# Side-chain chemistry of a nanobody interface with YoeB

The site considered here on the endoribonuclease YoeB from Lactobacillales is largely helical, with acidic and basic side chains interspersed among nonpolar ones. A binder must cover the nonpolar surface while leaving each nearby charge either a partner or access to water. All structures and binding changes described below are computational predictions, not experimental observations.

Target sequence: MSQWIIIPHKLVKRDDIPKLEQASLKEDFNEIVAILKENPYSRVRRMEKLNPKNREIYSMRINVQHRVVYTIDKKQKLVKIWSAWSHYEQRVPKK

Starting nanobody (VHH) sequence: EVQLVESGGGLVQAGESLRLSCAASGSDISRYMVGWYRQPPGKQREGVAAILRLDETMYAESVKGRFAISKANAKNTVYLQMNSLRPEDTAVYYCKVYDLFGDYWGQGTQVTVSS

Structure prediction before any mutation:
């Protein structure tokens, strides 16, 4: 089976990744990207479905402070990463 | 620059066990997520198992309970213990290190399981 395609939000690329690199957390972020390529439903890195559960928004922990927030498009086999530093609500579509 | 060398493959009968080794050089394996993949004859390469930097593990459903991934940081080596082997486990097995600038792959080791 082919890997999942990972698509980061533009602000993840512009803002979050540079902050992770400055904080020496880029390797943890890259590990999560590797996990998501293999199986975004993997129960590692304290994976959880965020409330409210019906929005189908998932997270994996980078550390105690930061997490990768993502959604899954099963039909297209895509994973969209909305946040990797903090504060994902302004980026995720409300409907 | 990480170099990876797999070993431990061979011809075995169904129900037997093998242990594959992936010896790394050029960098400390403890800093990386490491995975095992396999390519069965005529099929696409598929993920088998992975071990994360902090030792959490992931397995393909088809090998859960039969295969175990582990690492020995002191030997800079990752292992795949393969128990209760079946003919459908026949494949070239590859180890892979996940890196920011591109993955590093080994050359592969052949595992053949006869009935």

Numbering is sequential along each chain and follows no antibody scheme. Every mutation is in the binder, and each variant is compared with its parent, the best design up to that point.

## 1. M to L at position 58

The predicted consequence for complex formation is a loss. In the parent, M58 of CDR2 rests against target I35, S42 and V44, whereas the variant cannot be placed reliably. Leucine is also nonpolar, so its branching or shorter reach may be responsible. Methionine stays.

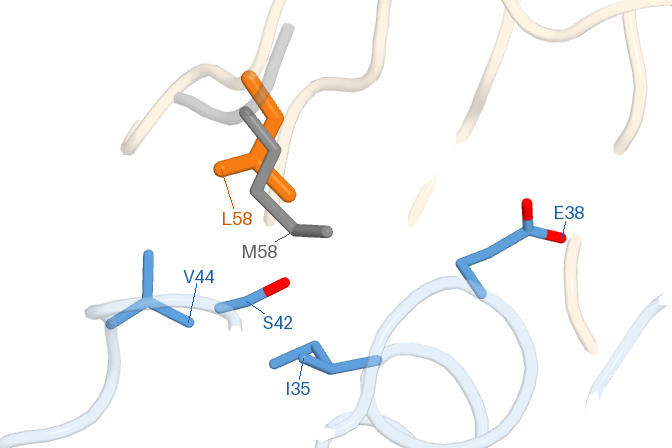
M to L at position 58, with the old side chain gray, the new one orange and target I35, E38, S42 and V44 blue. Dashes in these pictures mark polar contacts in a single prediction; the discussion ignores those that don't recur across predictions.

## 2. A to Y at position 50

Set against the parent, this variant is about equal in predicted binding. A50 in CDR2 has no lasting contact, while tyrosine lies against target E38 and hydrogen-bonds to it. Binder M33 and Y37 lose their packing against target A34 and E38, respectively, which may cancel the benefit. The mutation is not kept.

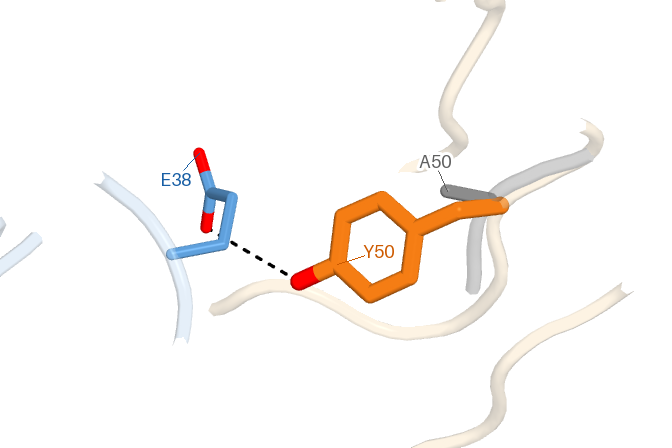
A to Y at position 50, with target E38.

## 3. M to L at position 33

Modelled binding after this mutation is greatly reduced. M33 in CDR1 fits against target E31, A34 and I35, and with leucine no dependable binding mode emerges. A flexible, unbranched chain may follow this helical surface more easily. The parent stands.

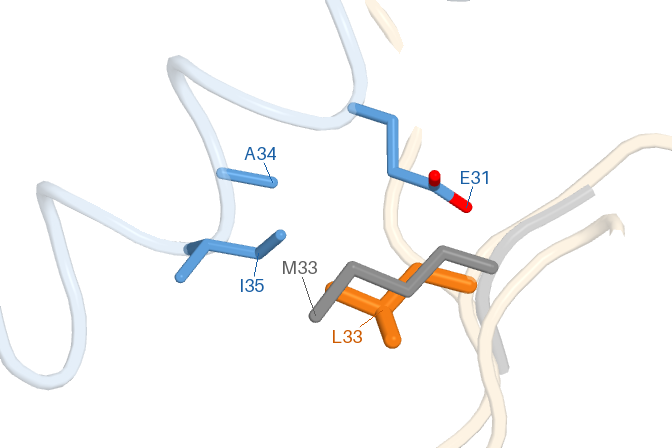
M to L at position 33, with target E31, A34 and I35.

## 4. R to N at position 31 and M to R at position 33

Predicted affinity is sharply diminished. The CDR1 pair removes the arginine that forms a salt bridge with target E27 and puts a charge where methionine meets nonpolar target A34 and I35. Either change could explain the lack of a well-defined complex, and neither is kept.

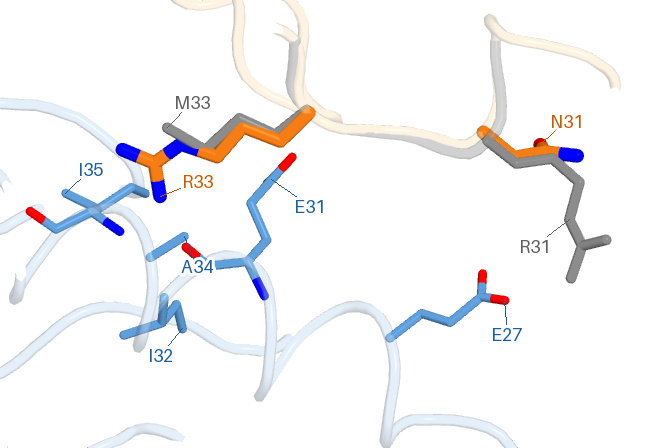
R to N at position 31 and M to R at position 33, laid onto the parent's pose, with target E27, E31, I32, A34 and I35.

## 5. G to D at position 102

Binding is predicted to improve relative to the parent. G102 in CDR3 has no stable contact, and aspartate only grazes target K37. Elsewhere, binder R31 gains packing against target E27, while binder Y98 gains a backbone hydrogen bond to target N30 and packing against target K37. Binder M33 loses contact with target E31, as do binder L52 and E56 with target V44.

Attraction to the lysine or a less flexible loop may favor this adjusted fit. The variant becomes the parent.

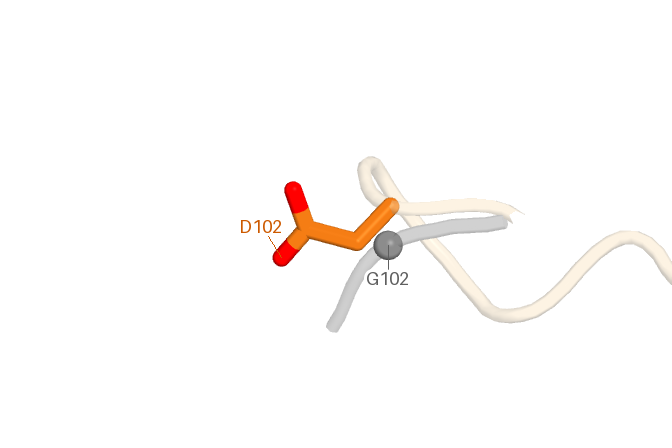
G to D at position 102, with the earlier binder laid onto the new pose and no target residue near enough to draw.

## 6. Y to F at position 98

In this variant, the modelled interaction is severely weakened. Y98 in CDR3 lies along target A34, K37 and E38, hydrogen-bonding to target E38 and, through its backbone, to target N30. Phenylalanine lacks only the hydroxyl yet gives no trustworthy placement, suggesting that the bond to the glutamate is an anchor. Tyrosine is retained.

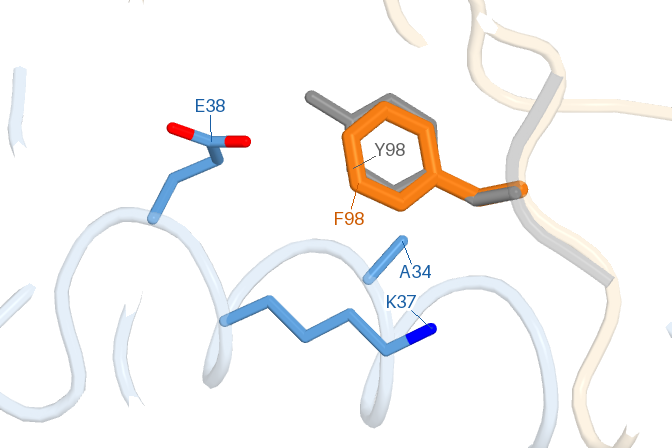
Y to F at position 98, laid onto the parent's pose, with target A34, K37 and E38.

## 7. F to L at position 101

The computed effect on binding is a loss. F101 in CDR3 covers a largely hydrophobic patch formed by target I6, P8, K13, I17, F29 and V33. Leucine holds no persistent contact, and neighboring binder residues Y98 and L100 lose some of theirs. The patch appears to need the broad aromatic ring, which stays.

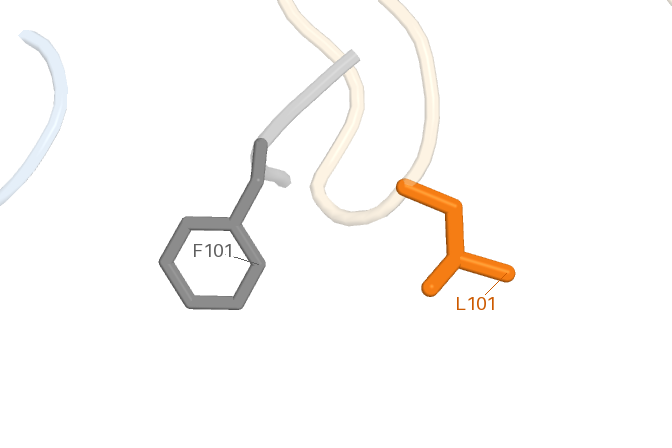
F to L at position 101, with the parent laid onto the new pose and no target residue near enough to draw.

## 8. R to Y at position 53

Compared with the parent, this variant is far inferior in predicted binding. R53 in CDR2 forms salt bridges with target E27, D28 and E31, despite the like charge of target R45 nearby. Neutral tyrosine cannot pair with this acidic cluster in the same way, which probably explains why no reliable complex is found. Arginine is kept.

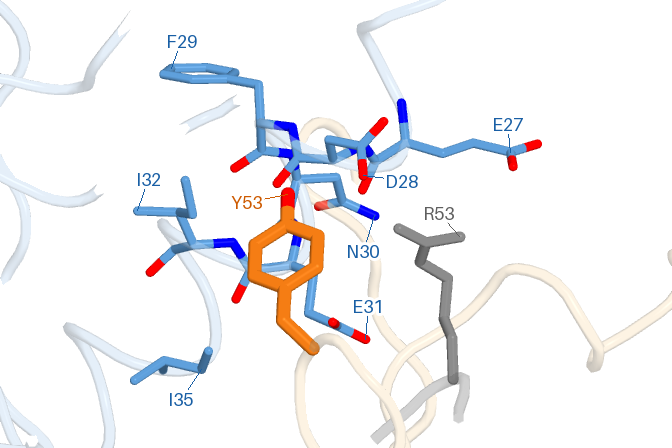
R to Y at position 53, laid onto the parent's pose, with target residues including E27, D28 and E31.

## 9. R to N at position 31 and F to G at position 101

Expected binding after these mutations is reduced. Neither new residue engages the target consistently, so the salt bridge from binder R31 to target E27 and the ring's cover of the hydrophobic patch both disappear. Binder Y98 also loosens its hold. The separate costs are unresolved, and the parent is unchanged.

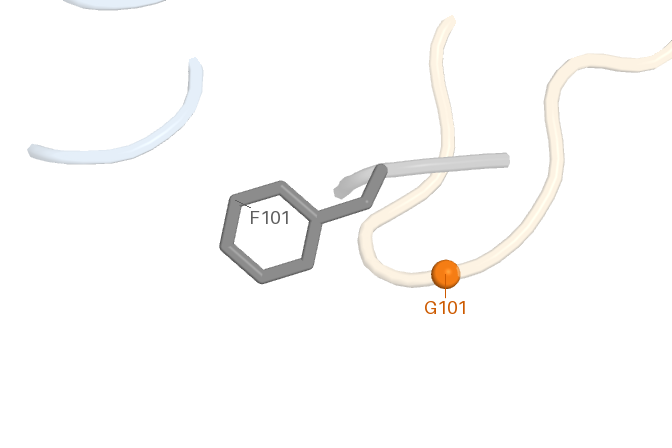
F to G at position 101, with the parent laid onto the new pose and no target residue near enough to draw.

## 10. M to Y at position 33

Computed affinity falls far below the parent's. M33 sits against target A34 and I35, whereas the tyrosine variant has no convincing docked arrangement. A rigid ring with a polar tip may conform poorly where a pliable chain fits. Methionine remains.

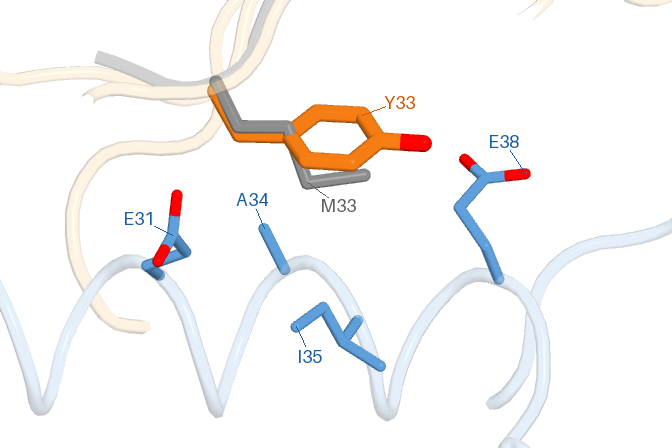
M to Y at position 33, with target E31, A34, I35 and E38.

## 11. A to T at position 50

Binding is predicted to weaken relative to the parent. A50 only brushes target M1. Threonine makes no lasting contact, and the backbone hydrogen bond between binder framework G47 and target M1 is lost. Tyrosine is tolerated here in an earlier parent, so branching near the backbone is a likelier cause than size. Alanine stays.

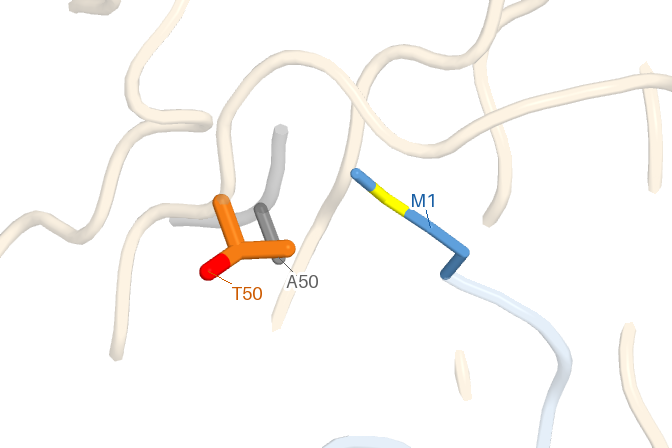
A to T at position 50, with target M1.

## 12. M to W at position 33 and Y to N at position 98

In this variant, the computed interaction is weakened. Tryptophan contacts target E31, A34 and E38 but gives up methionine's contact with target I35. Asparagine hydrogen-bonds to target N30 and K37 but, unlike tyrosine, does not reach target E38. Binder R53 also loses its salt bridge to target E27. The new contacts apparently fail to replace the old, and the pair is dropped.

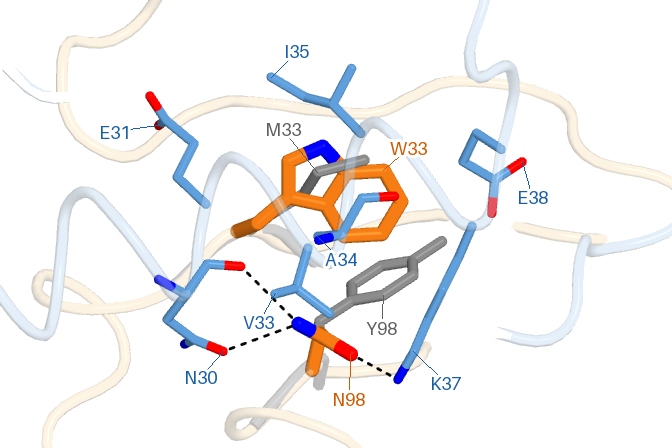
M to W at position 33 and Y to N at position 98, with target residues including N30, E31, A34, K37 and E38.

## 13. L to S at position 100

The predicted result is a loss of binding. L100 in CDR3 nestles against target K26, F29 and N30, and its backbone hydrogen-bonds to target N30 and K37. Serine contacts only target N30, and binder R31 and Y98 lose contacts too. A small polar side chain probably offers too little surface to seat the loop. Leucine is retained.

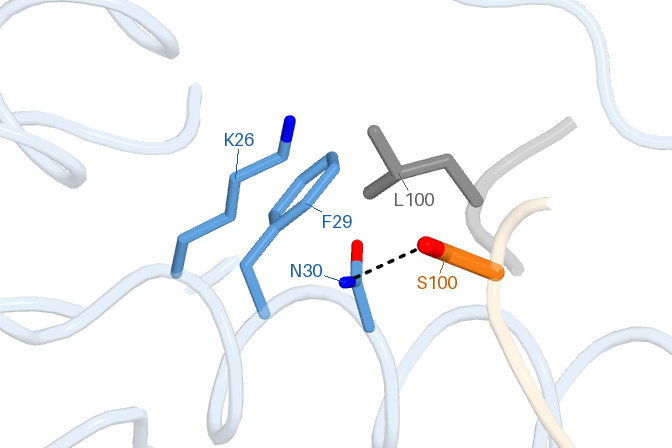
L to S at position 100, with target K26, F29 and N30.

## 14. R to K at position 31 and F to L at position 101

Against the parent, this variant's modelled binding is inferior. Lysine keeps the positive charge but not the salt bridge to target E27, and leucine again leaves the hydrophobic patch uncovered. Because that leucine is unfavorable alone, the lysine's own cost is unknown. Neither is carried forward.

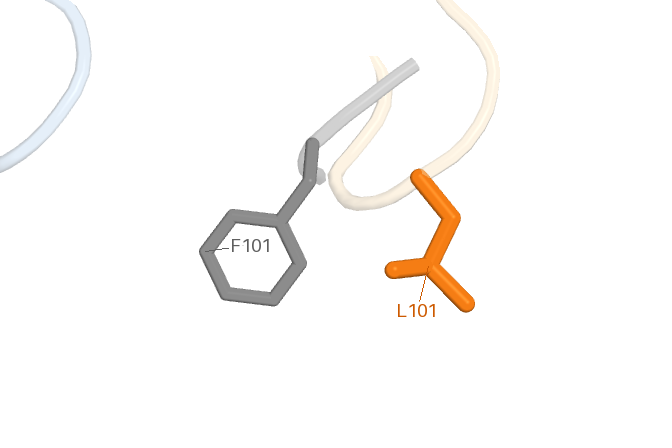
F to L at position 101, with the parent laid onto the new pose and no target residue near enough to draw.

## 15. Y to N at position 98 and D to S at position 99

Predicted binding after these CDR3 mutations is greatly reduced. The tyrosine's network shrinks to a glancing contact with target A34, and serine loses the aspartate's marginal contact with target N30. The binder shifts, and its G47 no longer bonds to target M1. This fits an anchoring role for tyrosine, although the serine may contribute. The parent stands.

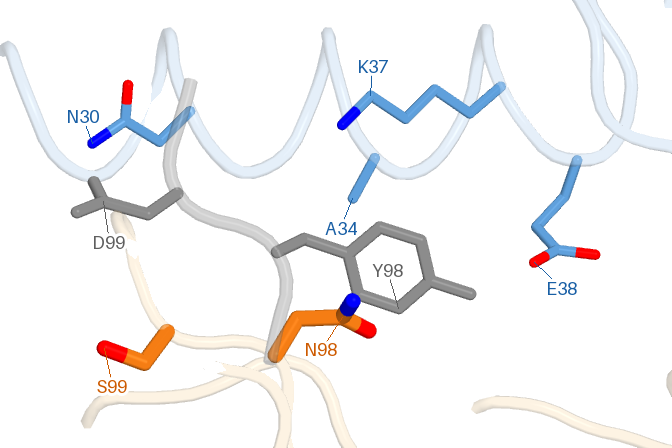
Y to N at position 98 and D to S at position 99, with target N30, A34, K37 and E38.

## 16. L to Q at position 52

Predicted affinity improves over the parent's. At this CDR2 position both side chains lie against target E31 and I35, so the contacts do not explain the gain. A polar amide may simply suit the border of an acidic surface better. This variant becomes the parent.

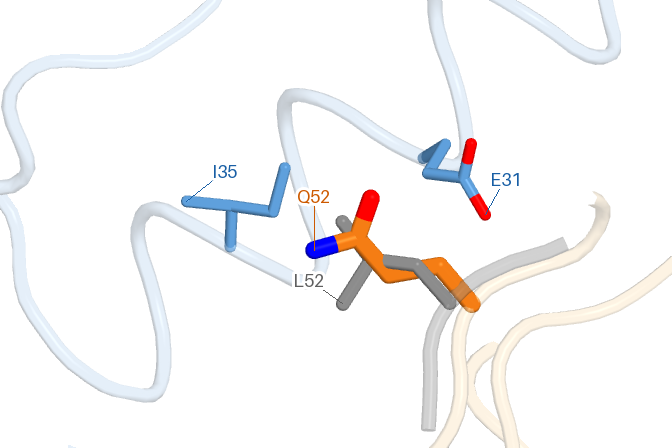
L to Q at position 52, with target E31 and I35.

## 17. R to H at position 53

Binding is computed to be much weaker than the parent's. Histidine touches target E27, D28 and E31 and hydrogen-bonds to the last, but the arginine's salt bridges vanish. Binder Y37 and G47 also lose contacts. Histidine is shorter and mostly neutral, so, as with tyrosine, the likely deficit is a positive charge within reach of the cluster. Arginine stays.

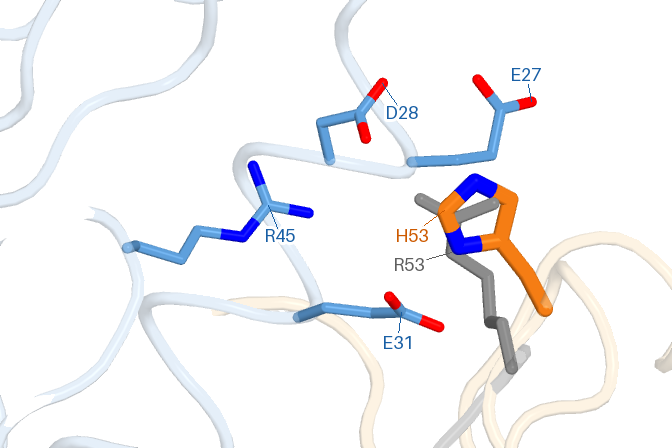
R to H at position 53, with target E27, D28, E31 and R45.

## 18. L to S at position 54 and D to Y at position 99

In this variant, the modelled interaction is strengthened. Position 54 in CDR2 has no stable target contact with either residue. In CDR3, tyrosine replaces a faint contact with target N30 by a hydrogen bond to target K26. Meanwhile, binder Y37 and Q52 lose packing against target E38 and E31, respectively, and binder K96 loses a salt bridge to target E38. The new bond is a plausible cause, but neither mutation is tested alone. Both are carried forward.

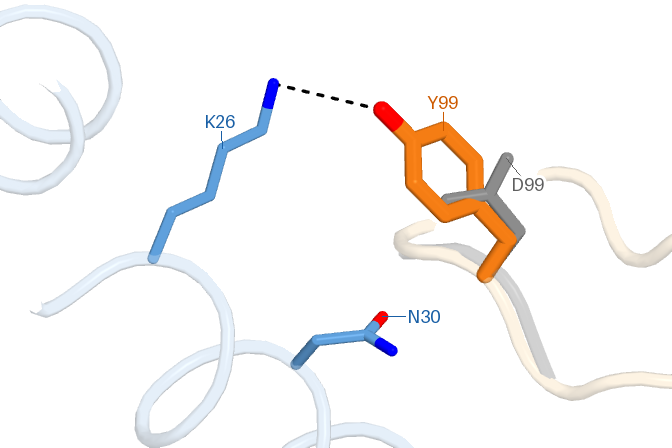
D to Y at position 99, with target K26 and N30.

## The final design

The best design overall combines L to Q at position 52, L to S at position 54, D to Y at position 99 and G to D at position 102. Its predicted binding is far better than the starting nanobody's, and its interface is modelled with confidence.

Final sequence: EVQLVESGGGLVQAGESLRLSCAASGSDISRYMVGWYRQPPGKQREGVAAIQRSDETMYAESVKGRFAISKANAKNTVYLQMNSLRPEDTAVYYCKVYYLFDDYWGQGTQVTVSS

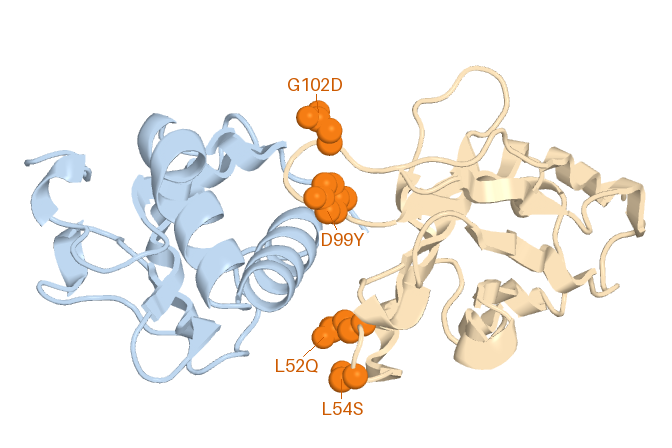
The whole final complex, with the target pale blue, the binder pale orange and side chains that differ from the start as orange spheres.

## What this target wants from a binder

The predictions favor arginine at binder position 53, facing target E27, D28 and E31, with binder R31 adding a salt bridge to target E27. In CDR3 they favor tyrosine at 98 to hydrogen-bond with target E38, leucine at 100 against target K26, F29 and N30, and phenylalanine at 101 over the hydrophobic patch. Flexible methionines are preferred at 33 and 58.

Around this core, predicted gains come with glutamine at 52, aspartate at 102, and serine at 54 together with tyrosine at 99. The predictions disfavor removing the charge at 53 or the hydroxyl at 98, shrinking 100 or 101, and placing threonine at 50 or a ring at 33. Even seemingly conservative changes to leucine at 33, 58 or 101 lower expected binding, which suggests that side-chain shape matters here as well as hydrophobicity.